Binding a bacterial mannose-6-phosphate isomerase domain with a nanobody

The target was a bacterial protein containing a mannose-6-phosphate isomerase type II C-terminal domain, and the sequence used may be just one domain of it. The site was a patch of strands and loops where hydrophobic side chains lay among many charged ones. Every structure and outcome here came from computation, and none has been checked in the laboratory.

Target sequence: MMNKIQKPWGHEEIWAQTSNYVGKILVINKGHQLSYQYHQKKEETILVLEGLLEVEFEKSGKREKKILKPGNTFHNPPLQKHRFTALENCRLVEVSTPHLDDVIRLEDNYGRTAE

Starting nanobody: QVQLVESGGGLVQPGGSLRLSCAASGSLKDLYLVGWYRQAPGKQRELVAHITKSGTTNYADSVKGRFTISRDNAKNTVYLQMNSLKPEDTAVYYCNELTGLFSVSGKVLGEGYGSWGQGTQVTVSS

Predicted starting complex, target first:
Amino acid sequence: MMNKIQKPWGHEEIWAQTSNYVGKILVINKGHQLSYQYHQKKEETILVLEGLLEVEFEKSGKREKKILKPGNTFHNPPLQKHRFTALENCRLVEVSTPHLDDVIRLEDNYGRTAE
Amino acid sequence: QVQLVESGGGLVQPGGSLRLSCAASGSLKDLYLVGWYRQAPGKQRELVAHITKSGTTNYADSVKGRFTISRDNAKNTVYLQMNSLKPEDTAVYYCNELTGLFSVSGKVLGEGYGSWGQGTQVTVSS
Repeated sequence: MMNKIQKPWGHEEIWAQTSNYVGKILVINKGHQLSYQYHQKKEETILVLEGLLEVEFEKSGKREKKILKPGNTFHNPPLQKHRFTALENCRLVEVSTPHLDDVIRLEDNYGRTAE
Repeated sequence: QVQLVESGGGLVQPGGSLRLSCAASGSLKDLYLVGWYRQAPGKQRELVAHITKSGTTNYADSVKGRFTISRDNAKNTVYLQMNSLKPEDTAVYYCNELTGLFSVSGKVLGEGYGSWGQGTQVTVSS
């Protein structure tokens, strides 16, 4: 069994972890969302395996949205503000640099800001 | 390549109803997410409602409770049932796959939507 980490929106499963990279599965329940957030050093890319994912992100000072279907990817370099919302039950693969605690939450439906 | 054609617009009094049709040239089952949009004179095109392949729906706040989006895969058609129409609903209505960028308020941004059809005019006048 992979390491499961419960979240208010679903759960994460860590399937790979070295000093150089981390691999996760994110399971996001339909109608739930992650916080609007960014990372200071963590760089990540997600791939949608199942579902439909709405990504809200900042571009040139404006918040924009895009819908990702299975097979689509989205890259979050450091400092990229982003939020994931599951329009359907989602499974995502995330690969990232090993900065596991590097998150600054700007908006959160679950009261987790200032992290 | 699936093409989508709008029909069903018309002139209606405030409080009236219309049903718009979005007919697909190919298999509607191949589209993950279809949206209805509208554009009033001088305004940006905006997302009104969308429906996923599995039937999950979403609505702009301005139409919630009045409009219903649905799909009929056997007829290769997505519908927009519009009830309790207001003068503010006057616009050309378009359907399209939801493949491009949009703002948090639902305004269509830039390219990414492929080509748009001619739309169907809805006019709500007292």

Residues are numbered sequentially along each chain, without an antibody numbering scheme. At the start, the binder's CDR3 lay against the target's strands, at E56, F57 and the stretch from R63 to I67. CDR1 touched the target's I67 and its loop residues L52, K69 and P70, while CDR2 reached its K30, L52 and E88. In each round, a script made one or more swaps in the best design so far, the incumbent.

1. We began with L101R in the binder's CDR3, where the leucine had packed against the target's F57 and K66. The swap was predicted to improve binding, and the variant became the incumbent. The arginine kept the contact with F57 and added a salt bridge to the target's E64, though it also came near the like charge of K59. Arginine carries its charge on a long, partly hydrophobic stem, so it could probably do much of leucine's packing while gaining an acidic partner.

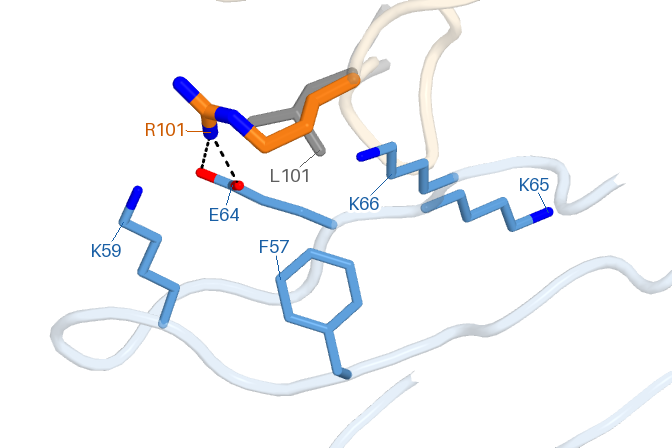
L101R is shown with the target's F57, K59, E64, K65 and K66, with the old side chain gray, the new one orange and target residues blue. Here and below, any dashes link polar atoms that lie close in one sampled model; the description keeps to bonds found in a majority of the models.

2. Next came Y32K+R101P+S105D. In CDR1, Y32 had rested on the target's L52, K69 and P70. In CDR3, R101 had held F57 and E64, and S105 had no consistent partner. This variant was a far poorer predicted binder and was dropped. It could not be placed reliably on the target. Losing the aromatic ring, losing the salt bridge or stiffening the loop with proline could each have mattered, and the round did not separate them.

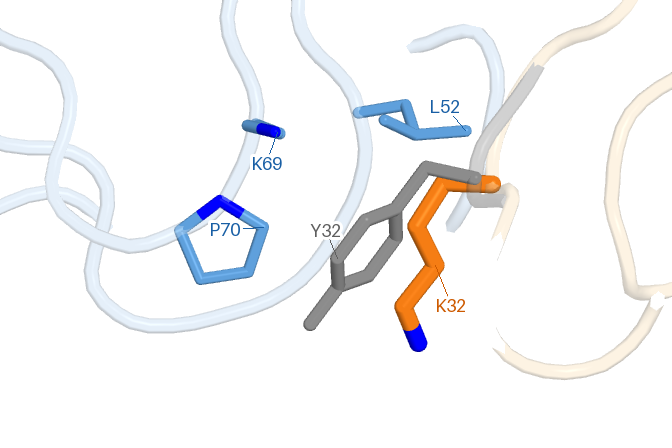
Y32K is overlaid on the earlier pose, beside the target's L52, K69 and P70.

3. The swap V104Y enlarged a CDR3 valine that, in the incumbent, leaned on the target's R63. It came out behind in the prediction, so the valine stayed. The tyrosine packed against the target's E56, R63 and K65 and made a backbone-to-backbone hydrogen bond with R63. These contacts did not explain the loss, and they showed that touching more of the target need not make a better design.

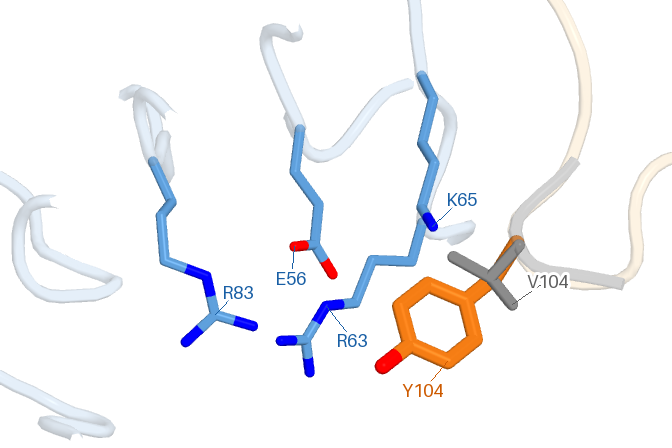
V104Y is shown among the target's E56, R63, K65 and R83.

4. In CDR2, S54G removed a serine side chain that had been hydrogen-bonded to the target's E88. Predicted binding was essentially unchanged, and the incumbent kept its place. The glycine only grazed E88. The serine's bond seemed to be worth little, perhaps because the binder's T52 and T56 also offered hydrogen bonds to that glutamate.

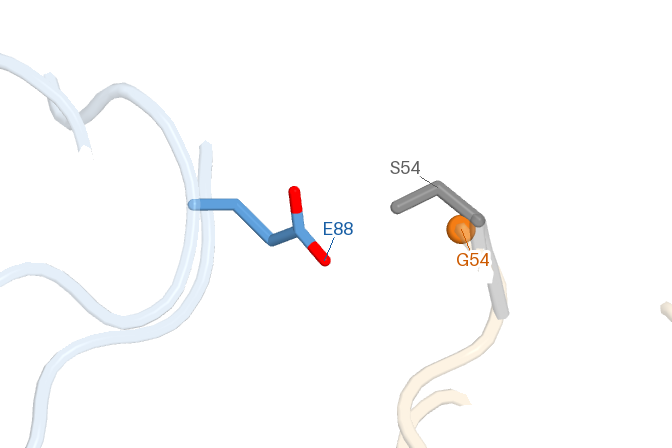
S54G is shown next to the target's E88.

5. Back in CDR3, S103N replaced a serine that only brushed the target's R63. The variant underperformed in silico and was set aside. The asparagine made glancing contact with the target's R63 and E64, without a firm bond to either. Its larger side chain may have suited the loop less well, though the contacts offered no clear cause.

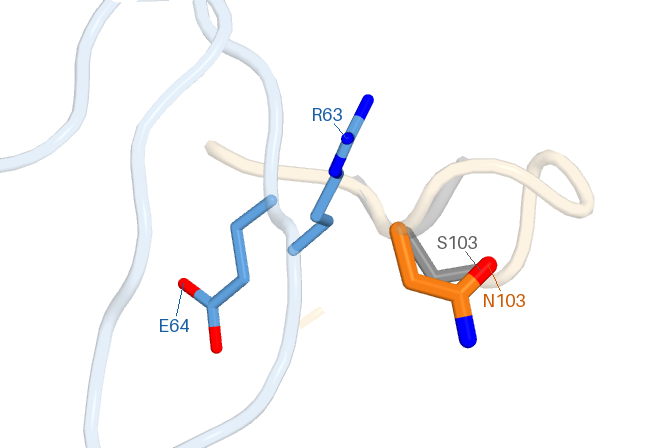
S103N is shown with the target's R63 and E64.

6. With S54R, the CDR2 serine bonded to the target's E88 gave way to a long, positively charged residue. This design came out ahead in the prediction and took over as incumbent, now carrying both R54 and R101. The arginine packed against E88 in place of the hydrogen bond. No salt bridge appeared at this stage, but a positive charge on a flexible chain plausibly suited the acidic neighbor.

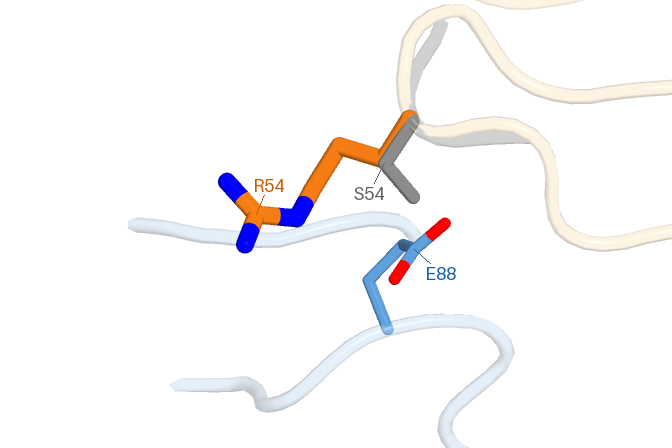
S54R is shown beside the target's E88.

7. The swap S103V put a branched, hydrophobic residue in CDR3, where the serine now lightly touched the target's R63 and E64. Predicted binding was sharply reduced, and the serine was retained. The variant had no dependable bound arrangement. Since both asparagine and valine fell short, this position probably needed a small residue, for reasons of space or loop shape more than direct contact.

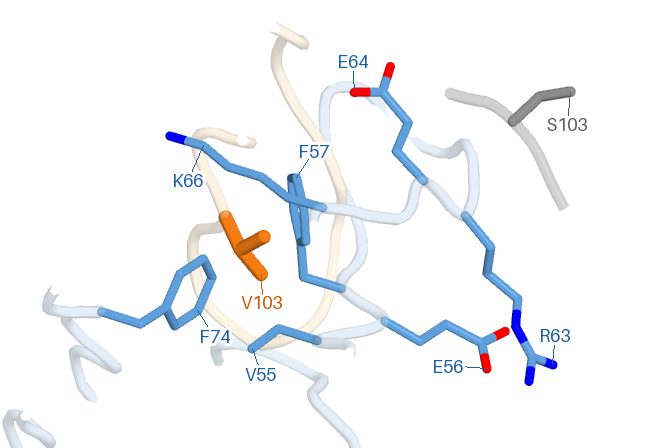
S103V is overlaid on the earlier pose, with target residues including E56, F57, R63, E64 and K66.

8. Then R54I exchanged the CDR2 arginine, packed on the target's E88, for isoleucine. The change was predicted to impair binding severely and was not kept. Where this variant would sit was uncertain. Loss of the charge alone seemed an insufficient reason, because serine and glycine had both been tolerated. More likely, a hydrophobic side chain branching close to the backbone fitted poorly in this loop beside a glutamate.

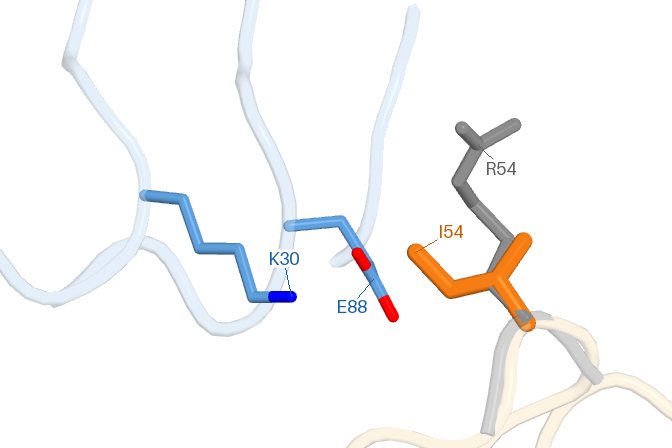
R54I is overlaid on the earlier pose, near the target's K30 and E88.

9. The combination Y32R+R54M+F102N altered all three CDRs. Y32 had covered the target's L52, K69 and P70, and R54 had lain against E88. F102 had packed on K65 and I67, with its backbone hydrogen-bonded to that of K65. The variant fell far behind in the prediction, leaving the incumbent in place. No convincing complex emerged. Removing aromatic packing from separate parts of the site was a plausible cause, but no single swap could be blamed.

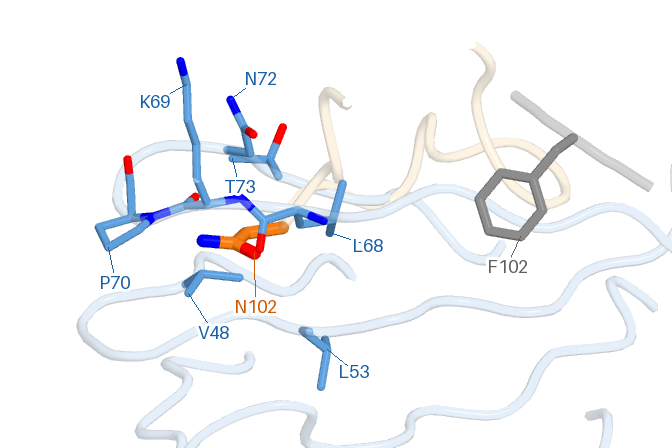
F102N is overlaid on the earlier pose, with target residues including L53, L68, K69 and P70.

10. On its own, Y32S shortened the CDR1 residue whose ring had lain across the target's L52, K69 and P70. It underperformed badly in silico and was discarded. The variant found no reliable position on the target, and here the loss could be traced to the tyrosine's replacement. A broad ring can cover a leucine, a proline and the stem of a lysine together, which serine cannot. That probably made Y32 an anchor, consistent with rounds 2 and 9.

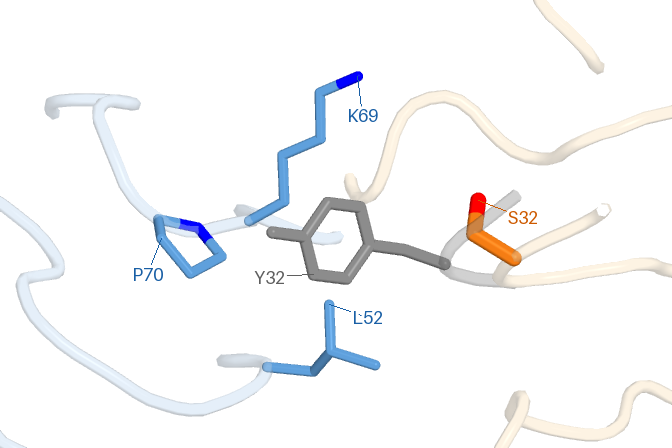
Y32S is overlaid on the earlier pose, against the target's L52, K69 and P70.

11. The next variant was K29S+L33I+L98P. In CDR1, K29 had no lasting contact with the target, while L33 packed on the target's I67, as did L98 from CDR3. The result was a better predicted binder, and all three swaps passed into the new incumbent. S29 still had no regular partner, I33 now packed on the target's L52, and P98 stayed on I67. The binder's F102 gained contact with K66, and this design also showed a salt bridge from R54 to E88. The proline may have steadied CDR3, or the isoleucine may have spread the hydrophobic packing more usefully, but the credit belonged to the set.

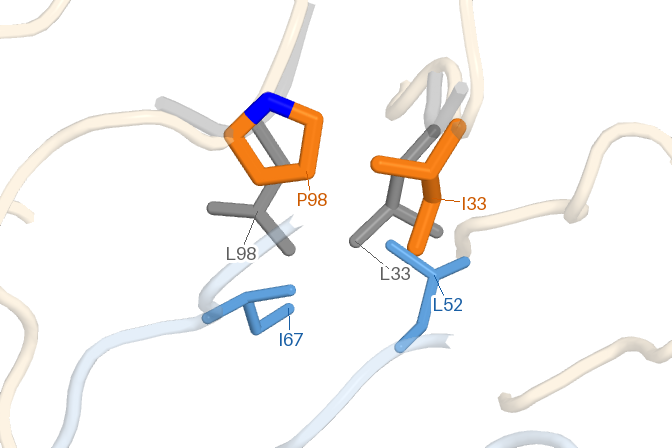
L33I and L98P are shown with the target's L52 and I67.

12. The swap F102Y added a hydroxyl to the CDR3 ring that packed along the target's K65, K66 and I67, at a residue whose backbone also bonded to K65. Predicted binding stayed about level, so the phenylalanine remained. The tyrosine preserved these contacts and added a hydrogen bond to the target's E54. The shared ring and backbone probably did the work, while the new bond may only have replaced bonds to water.

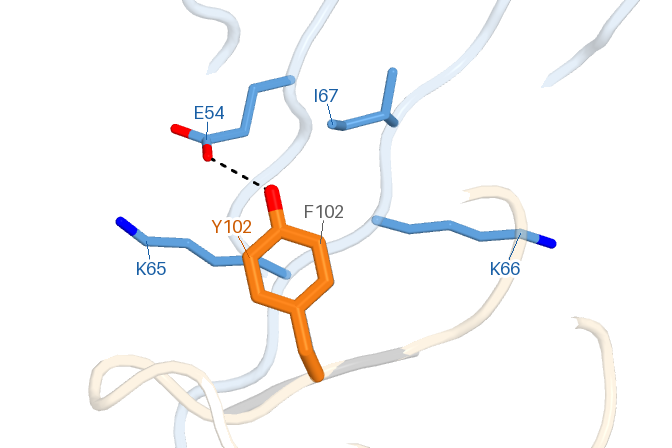
F102Y is shown with the target's E54, K65, K66 and I67.

13. In R54K+P98L+L109F, the swaps fell on the CDR2 arginine paired with the target's E88, the CDR3 proline on I67, and a CDR3 leucine that rested on E64. Together they were predicted to impair binding greatly, and none was carried forward. The variant's placement was too uncertain to read contacts from. Lysine kept the positive charge, and leucine had occupied position 98 in earlier incumbents, yet the combination was not tolerated. Which swap mattered remained unknown.

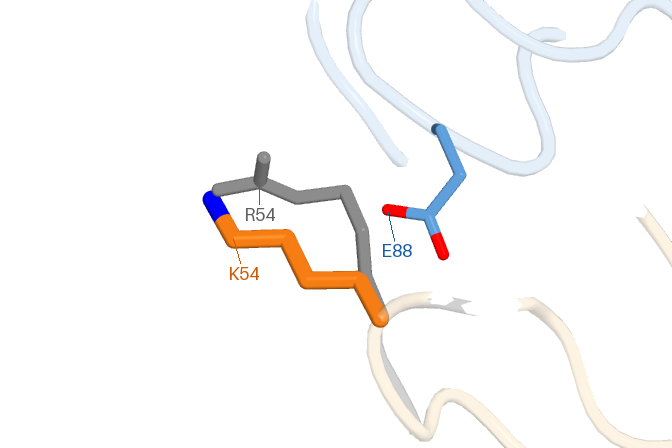
R54K is overlaid on the earlier pose, beside the target's E88.

14. With G100Y, a large ring replaced a CDR3 glycine that just skimmed the target's K65 and K66. The variant came out a long way behind in the prediction, and the glycine was kept. No trustworthy binding arrangement was found. Glycine takes almost no room and permits unusual backbone angles, so the tyrosine may have crowded the target's strand or distorted the loop leading to R101 and F102.

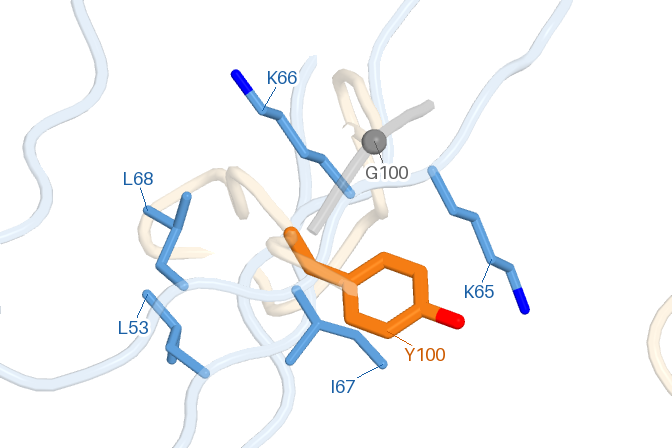
G100Y is overlaid on the earlier pose, with the target's L53 and K65 through L68.

15. The swap R54H replaced the CDR2 arginine that packed on the target's E88 and formed a salt bridge with it. Predicted binding was greatly reduced, and the arginine stayed. The histidine made no stable contact with the target. Being shorter and mostly uncharged at neutral pH, it was unlikely to reproduce the bridge. Like isoleucine, it also put bulk near the backbone, which might explain why both fared poorly where serine and glycine had been acceptable.

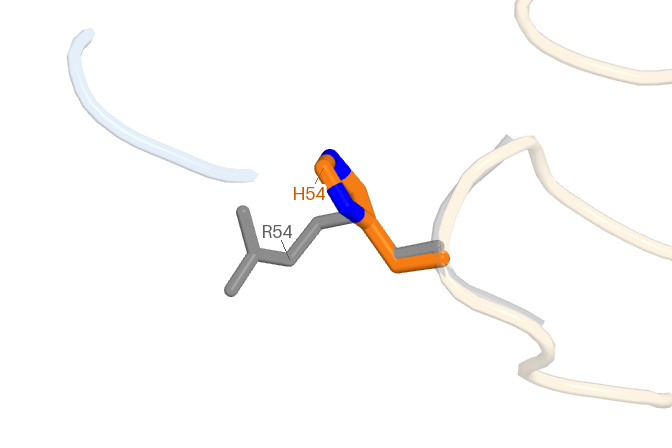
R54H is shown with the old binder overlaid on the new pose, and no target residue is close enough to be drawn.

16. At the base of CDR3, E97Y substituted tyrosine for a glutamate that had formed a salt bridge with the target's K69. This was a much poorer predicted binder, and it did not displace the incumbent. The variant could not be confidently positioned. The likely cost was the lost charge pair, at the same lysine on which the binder's Y32 packed, although the ring's bulk may also have contributed.

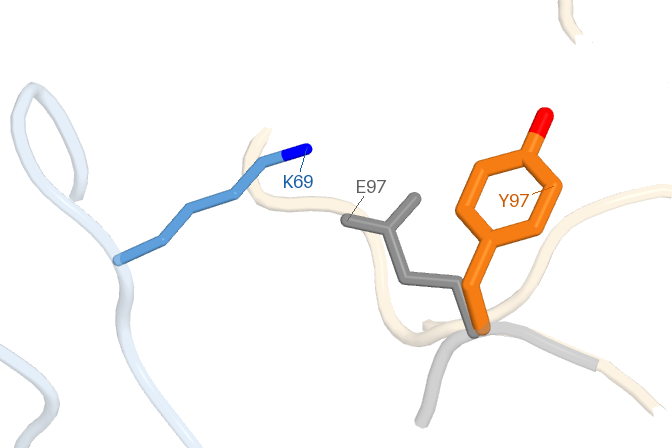
E97Y is overlaid on the earlier pose, next to the target's K69.

The best design overall came from round 11 and differed from the start by K29S+L33I+S54R+L98P+L101R. It far outperformed the starting nanobody in silico, and its interface was predicted with confidence.

Final nanobody: QVQLVESGGGLVQPGGSLRLSCAASGSLSDLYIVGWYRQAPGKQRELVAHITKRGTTNYADSVKGRFTISRDNAKNTVYLQMNSLKPEDTAVYYCNEPTGRFSVSGKVLGEGYGSWGQGTQVTVSS

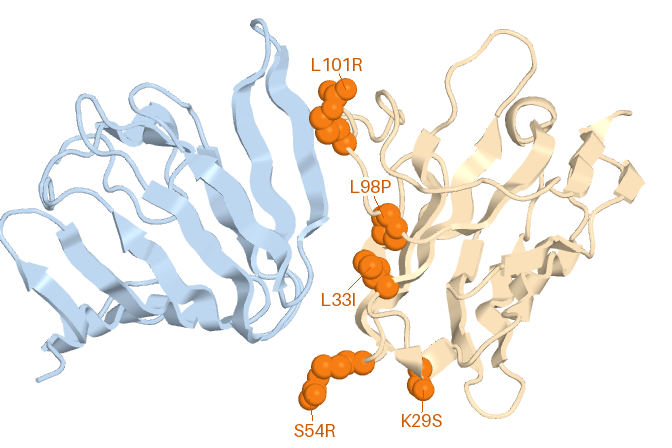
The whole final complex is shown with the target pale blue, the binder pale orange and the side chains that differ from the start as orange spheres.

For this target, the predictions favored hydrophobic packing supported by well-placed charges. The binder needed a broad ring, tyrosine here, at position 32 over the target's L52, K69 and P70. Phenylalanine and tyrosine served about equally at binder position 102, lying along the target's K65 to I67 with a backbone bond to K65. The binder's I33 and P98, favored as a set with S29, covered the target's L52 and I67.

The preferred charges on the binder were arginine at 101 for the target's E64, arginine at 54 for its E88, and glutamate at 97 for its K69. The binder's T52 and T56 supplied hydrogen bonds to the target's E88, with T56 also bonding to K30, and its L109 packed on E64, though none of these was varied alone.

The predictions argued against shrinking the binder's Y32, replacing its E97 with a neutral ring, or putting isoleucine or histidine at 54. They also discouraged enlarging its G100, S103 or V104, even where the larger residue touched more of the target.